Substitutions in a nanobody designed against a winged helix-turn-helix regulator

The starting design is a 122-residue nanobody modelled against the strands and neighbouring loops of a winged helix-turn-helix transcriptional regulator from Candidatus Thermoplasmatota. All structures and binding outcomes here are predicted, not measured.

Target sequence: MRISARSKVGRILKAIQDNYPISVSELSKLLGMGERELKSILNELEKRGIIGLDVLPDKAYPRILVPLSFYEASEEQRRFVKRRKRKKVRELPGYL

Starting nanobody: QVQLQESGGGLVQPGGSLTLSCAASGYTNRIYFMGWFRQAPGKENEGVAAIFFKNDNKTYADSVKGRFTISRDNAKDTVYLRMNSLKPEDTAIYYCASRVRISGRGIPKMYWGQGTQVTVSS

Predicted starting complex, target first:
Amino acid sequence: MRISARSKVGRILKAIQDNYPISVSELSKLLGMGERELKSILNELEKRGIIGLDVLPDKAYPRILVPLSFYEASEEQRRFVKRRKRKKVRELPGYL
Amino acid sequence: QVQLQESGGGLVQPGGSLTLSCAASGYTNRIYFMGWFRQAPGKENEGVAAIFFKNDNKTYADSVKGRFTISRDNAKDTVYLRMNSLKPEDTAIYYCASRVRISGRGIPKMYWGQGTQVTVSS
């Protein structure tokens, strides 16, 4: 699975991968995300088969089920957005 | 094939002690955790204690904290549950459970033992 490290889901999955075993409550604290919101996202990821949740005696513990590949916004993506913006201005400055 | 074998159950008086053991055998790539779950008649299965193999972190149900201790034999895939100050409400079938990956590319699966009866009665 390829995912942006900057996305909300990407930050969650990277934190699980890097810190396992980590509970949902510890993950909530680490990410600065409310537990209710985090649980909702994790349940959706579980339904998709991306994570498993182990409900242990005190807490729930997410586990990665699929290979992950993280990407950052690339310099090419930034230059591409800037080129499109300049091209619009250059082509029709009077029509914008 | 992964197999879990529990032992150490029995009949004990209130305030007594028992030690459960669970040995994992068969082909494994990685054990994520081992622990115990219990089921009393007419009740749902509940987690009791577990130990993570990566870092030996332990987790306990609130109802058993301070009375039960989970430990691991570093030389074996064997986990122990020392149960002290036993109460009638601890009466249940205790199941060993483990999250195991058999193959480096496989999805980790949950494996369960056959269960061992613990009865706390006068």
């Amino acid at each position: 699975m390829r995912i942006s490290a900057r996305s909300k889901v990407g930050r969650i999955l990277k934190a699980i991968q890097d810190n396992y075993p980590i509970s949902v409550s510890e993950l909530s604290k680490l990410l600065g995300m409310g537990e209710r919101e985090l649980k909702s996202i994790l349940n959706e990821l579980e339904k998709r088969g991306i994570i498993g949740l182990d409900v242990l005696p005190d807490k729930a513990y997410p586990r990665i089920l699929v290979p992950l590949s993280f990407y950052e916004a690339s310099e090419e993506q930034r230059r591409f957005v800037k080129r499109r913006k300049r091209k619009k201005v250059r082509e029709l400055p009077g029509y914008l | 094939q992964v197999q879990l074998q529990e032992s150490g159950g029995g009949l004990v008086q209130p305030g007594g002690s028992l030690t459960l053991s669970c040995a994992a055998s068969g082909y494994t790539n990685r054990i994520y955790f081992m622990g115990w779950f219990r089921q009393a008649p007419g009740k749902e299965n509940e987690g009791v204690a577990a130990i993570f193999f990566k870092n030996d972190n332990k987790t306990y149900a609130d109802s058993v904290k301070g009375r039960f201790t989970i430990s691991r034999d570093n030389a074996k895939d064997t986990v122990y549950l020392r149960m002290n100050s036993l109460k009638p409400e601890d009466t249940a079938i205790y199941y060993c459970a483990s999250r195991v990956r058999i193959s480096g590319r496989g999805i980790p699966k949950m494996y369960w033992g056959q269960g061992t009866q613990v009865t706390v009665s006068s």

Numbering is sequential along each chain and follows no antibody scheme. All three binding loops, or CDRs, meet the target. In CDR1, binder Y32 lies against target Y20 and R63, and binder F33 against target D54 and L56. In CDR2, binder A50 touches target L56, while binder F52 spans target Y20, P21, L56 and Y61. Binder K54 and N55 rest on target P21, with K54 also hydrogen bonding to the backbone of target Y20. Binder T59 contacts target L56 and P57 and hydrogen bonds to target D58. In CDR3, binder R99 forms a salt bridge with target D54 but also lies against the like-charged target R63. This design is the current lead until a step improves on it.

Step 1 makes Y32L, and the binder's predicted interaction with the target is weaker than that of the current lead. Leucine still meets target Y20 but no longer reaches R63, and binder T59 loses target L56. The broad tyrosine ring may be what lets one side chain cover two partners. Y32 stays.

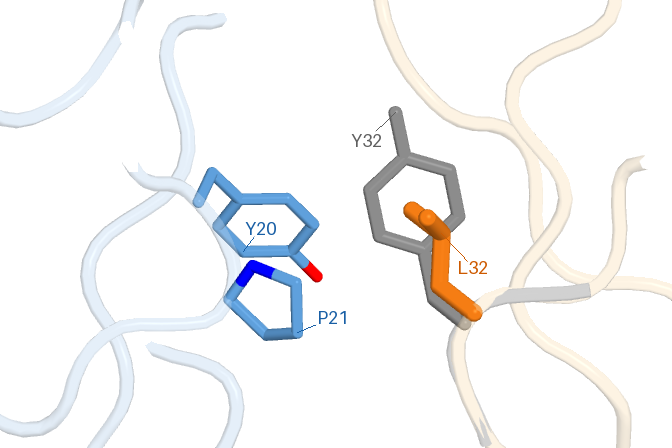
Y32L near target Y20 and P21, with the old binder laid onto the new pose; the old side chain is gray, the new one orange and the target residues blue. Here and below, any dashes link polar atoms that lie close in one sampled model; a bond that most other predictions lack is treated as absent in the text.

Step 2 tries Y32A, and predicted binding is down. Alanine only grazes target Y20 and gives up target R63 altogether, as expected when a ring is cut back to a methyl group. The substitution is dropped.

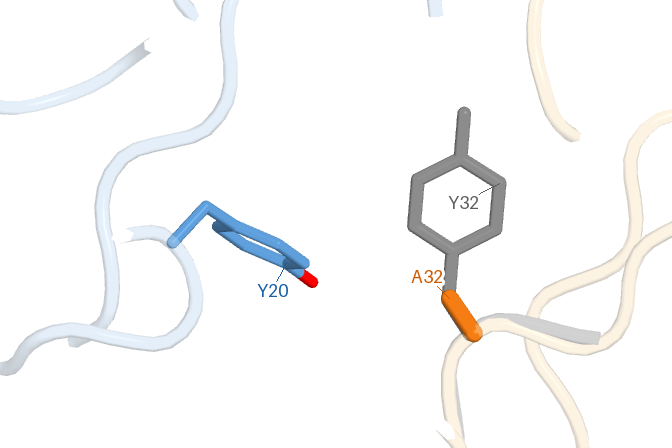
Y32A beside target Y20, with the old binder laid onto the new pose.

Step 3 introduces T59Y, and the modelled interface is far worse than that of the current lead. Threonine fits against target L56 and P57 while bonding to D58. The variant cannot be placed reliably on the target, so crowding by the much larger tyrosine is only an inference. T59 is retained.

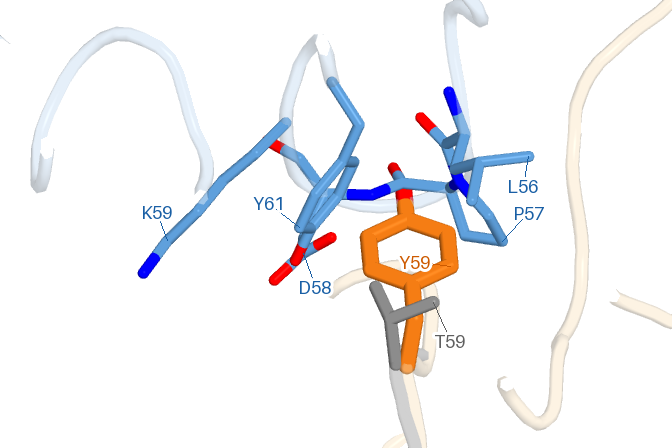
T59Y near target L56, P57 and D58, with the variant laid onto the earlier pose.

Step 4 combines F33R+A50S+N55F, which is expected to weaken binding greatly. The original residues contact target D54, L56 and P21, whereas the variant has no dependable pose. Both nonpolar side chains among the three face target L56 and become charged or polar, a plausible cost, but this step cannot apportion the loss. None of the substitutions is kept.

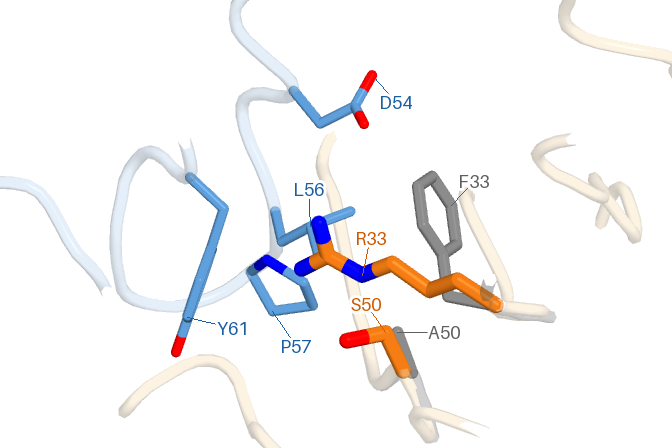
F33R and A50S near target D54, L56, P57 and Y61, with the variant laid onto the earlier pose.

Step 5 makes R30G in CDR1. Next to the current lead, the variant is predicted to bind about equally well. Neither arginine nor glycine holds a consistent contact with the target in this design, which fits the lack of effect. The lead keeps R30.

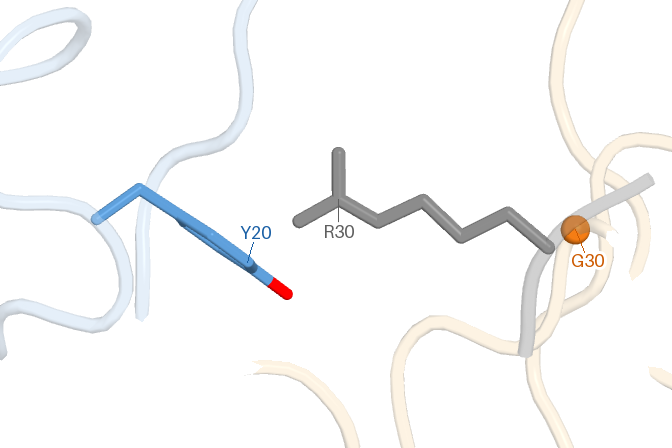
R30G shown with target Y20.

Step 6 gives the mutant Y32W+I107L+P108K, and computed binding is diminished. The pose shifts, and tryptophan retains target Y20 but loses R63. In CDR3, binder residue 107 trades a faint contact with target L65 for one with R63, and K108 settles against target L65, which proline only brushed. The lost reach of residue 32 echoes steps 1 and 2, although its share is not isolated. The lead is unchanged.

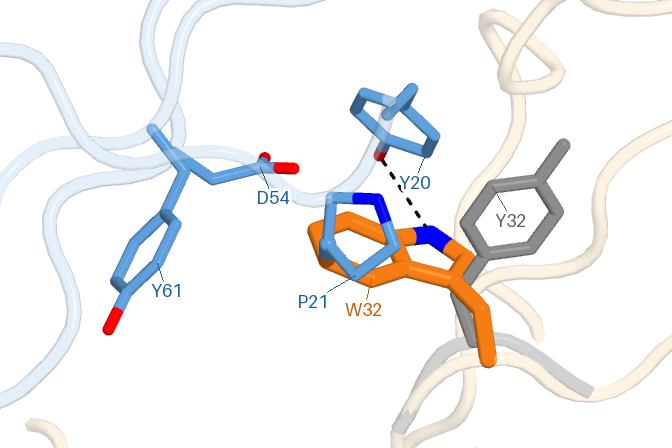
Y32W near target Y20, P21, D54 and Y61, with the old binder laid onto the new pose.

In step 7 the binder carries F52V and forms a weaker predicted interaction than the current lead. Valine keeps target P21 and Y61 but loses Y20 and L56. Its neighbours adjust: binder Y32 leaves target R63 and gains P21, binder N55 loses target P21, and binder K54 bonds to the backbone of target N19 and P21 instead of Y20. Valine appears too small to span this patch, and F52 stays.

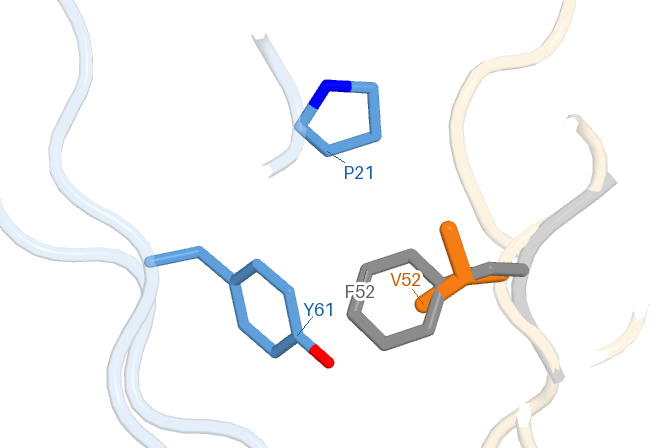
F52V beside target P21 and Y61, with the old binder laid onto the new pose.

Step 8 tests F33N, and predicted binding is sharply down. Phenylalanine covers target D54 and L56, while the asparagine variant finds no trustworthy placement. A small polar amide probably cannot replace the ring's packing surface. The substitution is discarded.

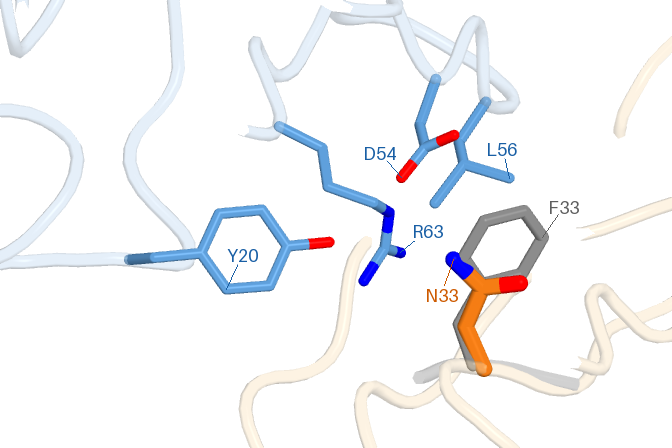
F33N with target Y20, D54, L56 and R63.

Step 9 makes A50L, and the computed interface is much poorer than the current lead's. Alanine's methyl group touches target L56, and with leucine the binding geometry becomes uncertain. In this design there may be too little room for the larger side chain, despite its suitable chemistry. The lead keeps A50.

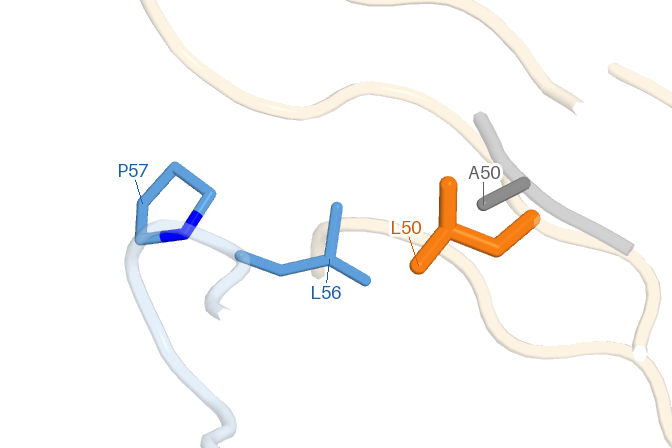
A50L beside target L56 and P57.

Step 10 introduces F52P, and the prediction is that it weakens binding severely. The ring that joins target Y20, P21, L56 and Y61 is gone, and no reliable complex emerges. Proline also restricts the backbone and removes an amide hydrogen, so it may distort CDR2. It is not adopted.

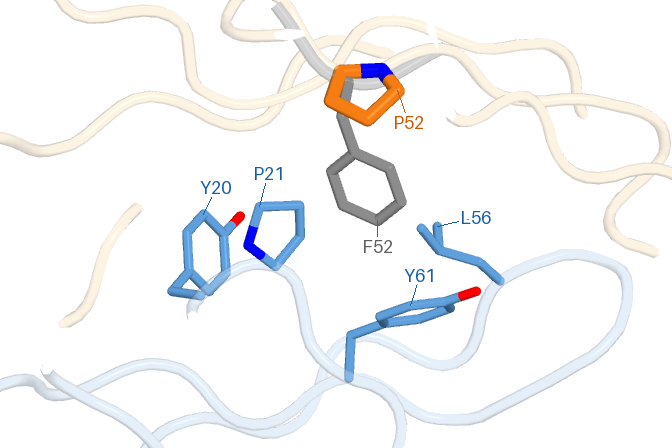
F52P near target Y20, P21, L56 and Y61, with the variant laid onto the earlier pose.

Step 11 takes F33R alone. Compared with the current lead, it is modelled to bind far worse. Arginine might seem a natural partner for target D54, but no well-defined pose supports that pairing. As with asparagine, losing the aromatic surface beside target L56 is a likely cause. F33R could by itself account for step 4, though that does not clear its companions. F33 remains.

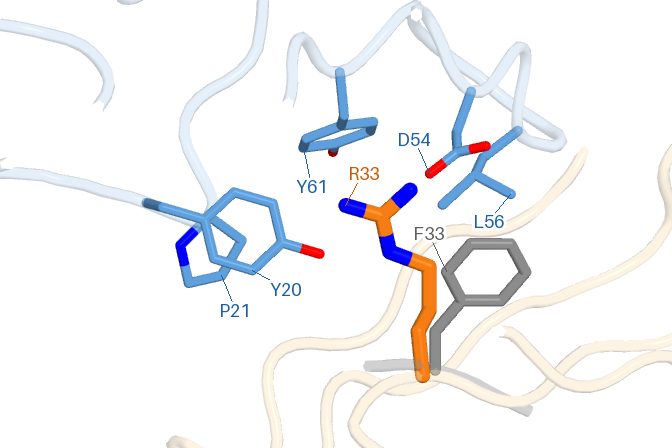
F33R near target D54, L56 and Y61, with the variant laid onto the earlier pose.

Step 12 gives the mutant F52L, with predicted binding greatly diminished. The variant has no secure placement, suggesting that the patch around target P21 and Y61 needs a flat ring as well as hydrophobicity. The contacts do not explain why leucine fares worse than the smaller valine. F52 is kept.

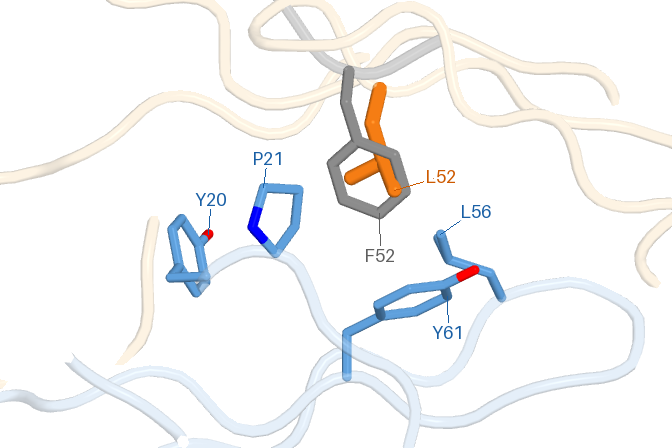
F52L with target Y20, P21, L56 and Y61.

In step 13 the binder carries N57H in CDR2 and forms a stronger predicted interaction than the current lead. Asparagine has no lasting target contact, whereas histidine both lies against target Y61 and hydrogen bonds to it. A polar ring suits a tyrosine partner, and the gain apparently outweighs the lost contact between binder T59 and target L56. The N57H variant becomes the current lead.

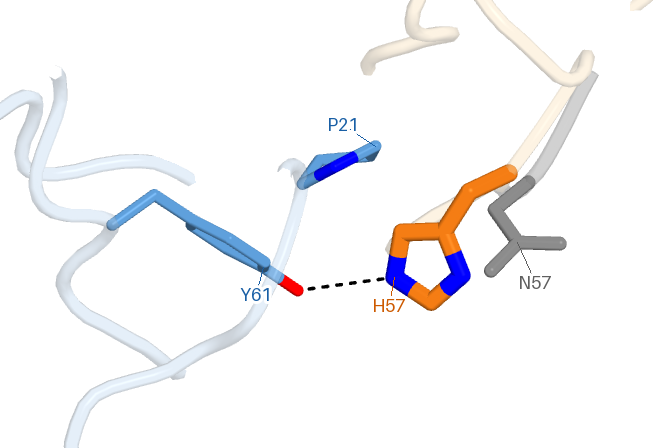
N57H beside target P21 and Y61.

Step 14 adds F33W, and predicted binding is up. Tryptophan preserves the packing against target D54 and L56 and adds a hydrogen bond to D54. Its indole supplies both an aromatic face and an NH donor, which may explain why it helps where asparagine and arginine do not. Binder A50 gains target P57 and binder T59 gains packing with target D58 and Y61, while binder K54 and H57 lose packing with target Y20 and Y61, respectively. The lead now carries F33W+N57H.

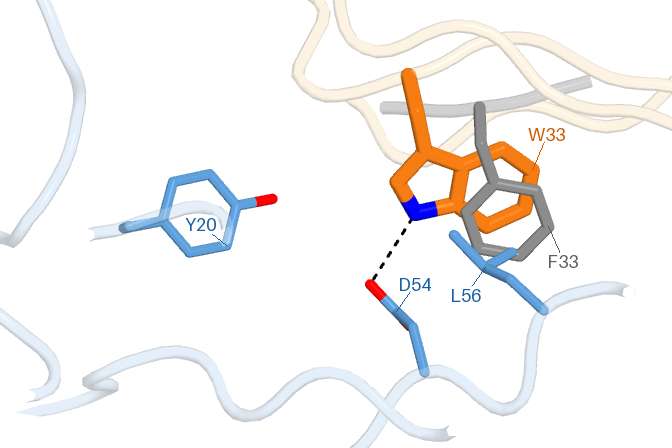
F33W with target Y20, D54 and L56.

Step 15 combines R30G+R105G+P108T, and the modelled interface is worse than the current lead's. In this lead, unlike in step 5, binder R30 lies along target G94, Y95 and L96 and bonds to the L96 backbone. Glycine loses all of this. Binder residue 105 also loses a glancing contact with target E91, and binder K54 loses target P21, although T108 gains a hydrogen bond to target R63. Removing R30 may be the main cost, but it is not tested alone in this background. All three are dropped.

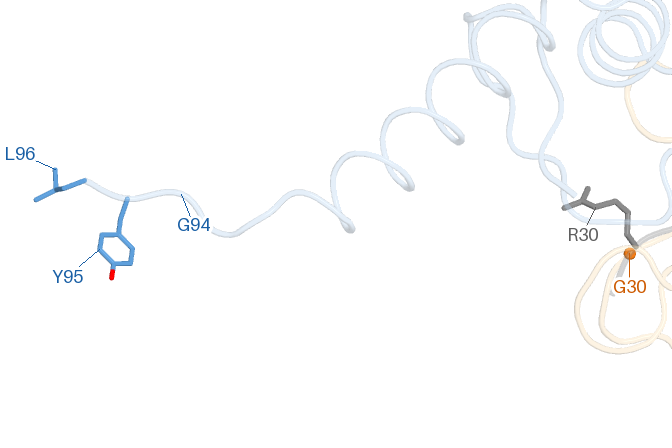
R30G with target G94, Y95 and L96.

Step 16 tries Y32I, which is expected to weaken binding. Like leucine, isoleucine holds target Y20 but misses R63. Several CDR2 contacts rearrange, and binder D62 comes close to the like-charged target D58. The recurring loss of target R63 suggests that tyrosine's particular shape matters. Y32 stays.

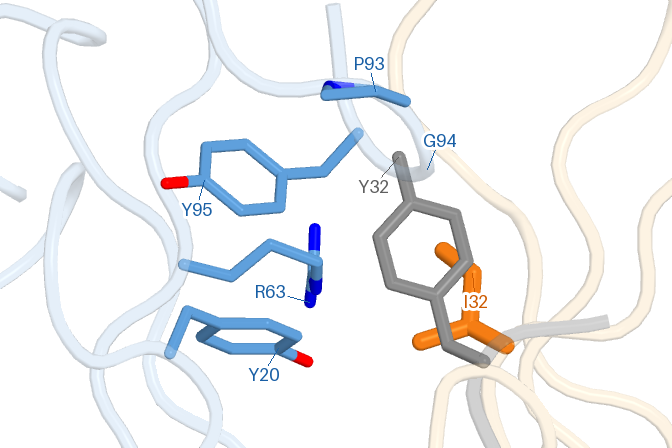
Y32I with target Y20, R63 and P93 through Y95.

Step 17 makes A50L+R99K+P108D. Next to the current lead, this variant is predicted to bind better. Where proline only skims target R63 and L65, binder D108 packs against R63 and forms a salt bridge with it. Binder K99 keeps the salt bridge to target D54 and remains close to target R63, so the new carboxylate may ease the repulsion between those positive groups.

The pose also shifts. Binder L50 touches target L56 but not P57, binder E46 gains target P57, and binder H57 gains packing with target P21 and Y61. Binder W33 and F52 release target L56, and binder R30 releases target Y95. This rearrangement may accommodate the leucine that was so costly in step 9. No single substitution can take the credit, and all three enter the current lead.

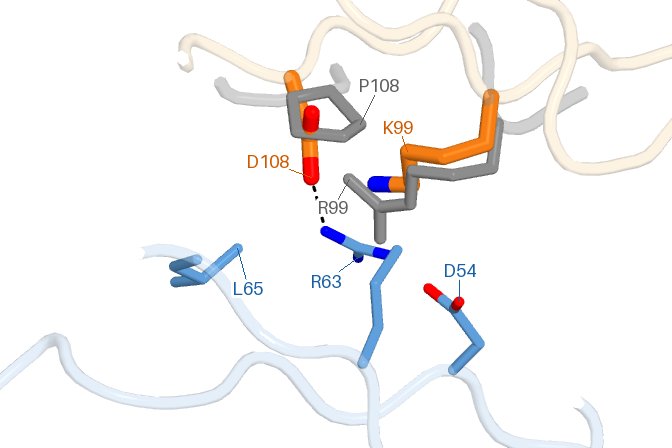
R99K and P108D with target D54, R63 and L65.

Step 18 gives the CDR2 mutant F53Y, and computed binding is essentially preserved. Neither ring engages the target consistently, so the added hydroxyl seems to have no partner there. The lead keeps F53.

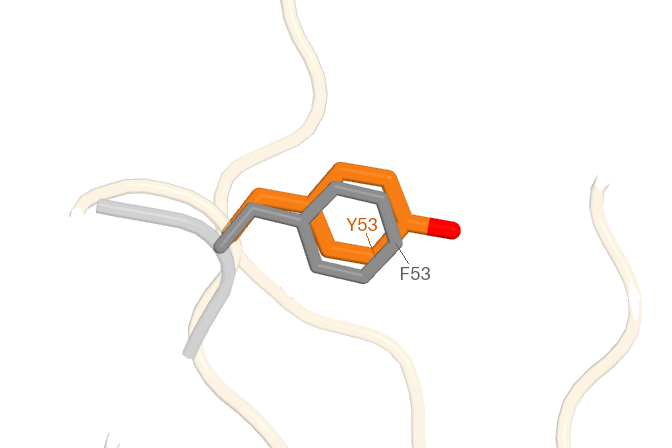
F53Y, with no target residue close enough to be drawn.

In step 19 the binder carries F52L, now in the updated background, and its predicted interaction is far weaker than the current lead's. Phenylalanine still contacts target Y20, P21 and Y61, and the leucine variant again cannot be positioned reliably. The intervening gains apparently do not make this ring dispensable. F52 stays.

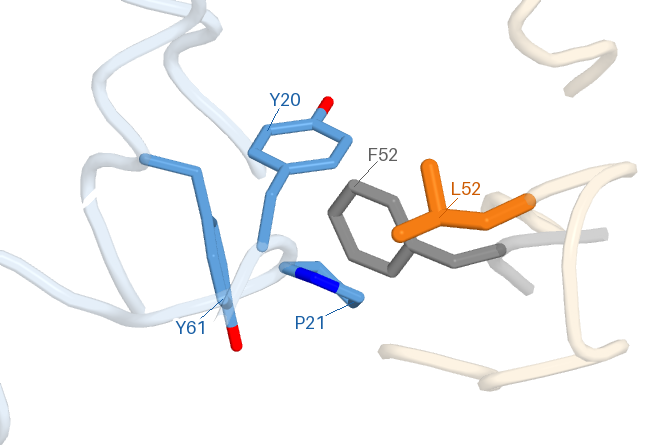
F52L with target Y20, P21 and Y61.

The best design overall is the lead from step 17, F33W+A50L+N57H+R99K+P108D. It is predicted to bind far better than the starting design, and its interface is modelled with confidence.

Final sequence: QVQLQESGGGLVQPGGSLTLSCAASGYTNRIYWMGWFRQAPGKENEGVALIFFKNDHKTYADSVKGRFTISRDNAKDTVYLRMNSLKPEDTAIYYCASKVRISGRGIDKMYWGQGTQVTVSS

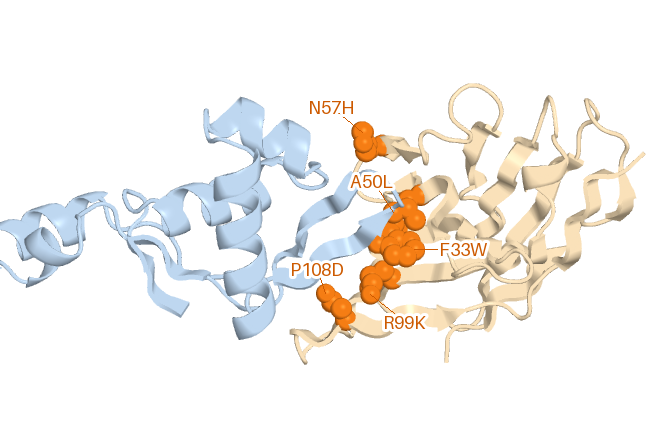
The whole final complex, with the target pale blue, the binder pale orange and the side chains that differ from the start as orange spheres.

The predictions favor an interface built on aromatic binder residues: tyrosine at 32 to span target Y20 and R63, tryptophan at 33 to cover and hydrogen bond to target D54, phenylalanine at 52 against target Y20, P21 and Y61, and histidine at 57 to pack and bond with target Y61. Beside these rings they favor complementary charges, with a positive residue at binder 99 for target D54 and aspartate at binder 108 for target R63, while a nonpolar residue at binder 50 meets target L56. The evidence supports L50, K99 and D108 only as a set. Binder framework residues 46 and 60 to 62 also meet target P57 through K59, and binder R101 bonds to the backbone of target I64, but these positions are untested.

The predictions disfavor replacing binder Y32 or F52, even with other hydrophobic residues, exchanging the ring at 33 for a nonaromatic polar or charged group, putting a bulky ring in place of the compact T59, or enlarging residue 50 alone in the starting design. What they favor is keeping the aromatic contacts and adding hydrogen bonds and opposite charges around them.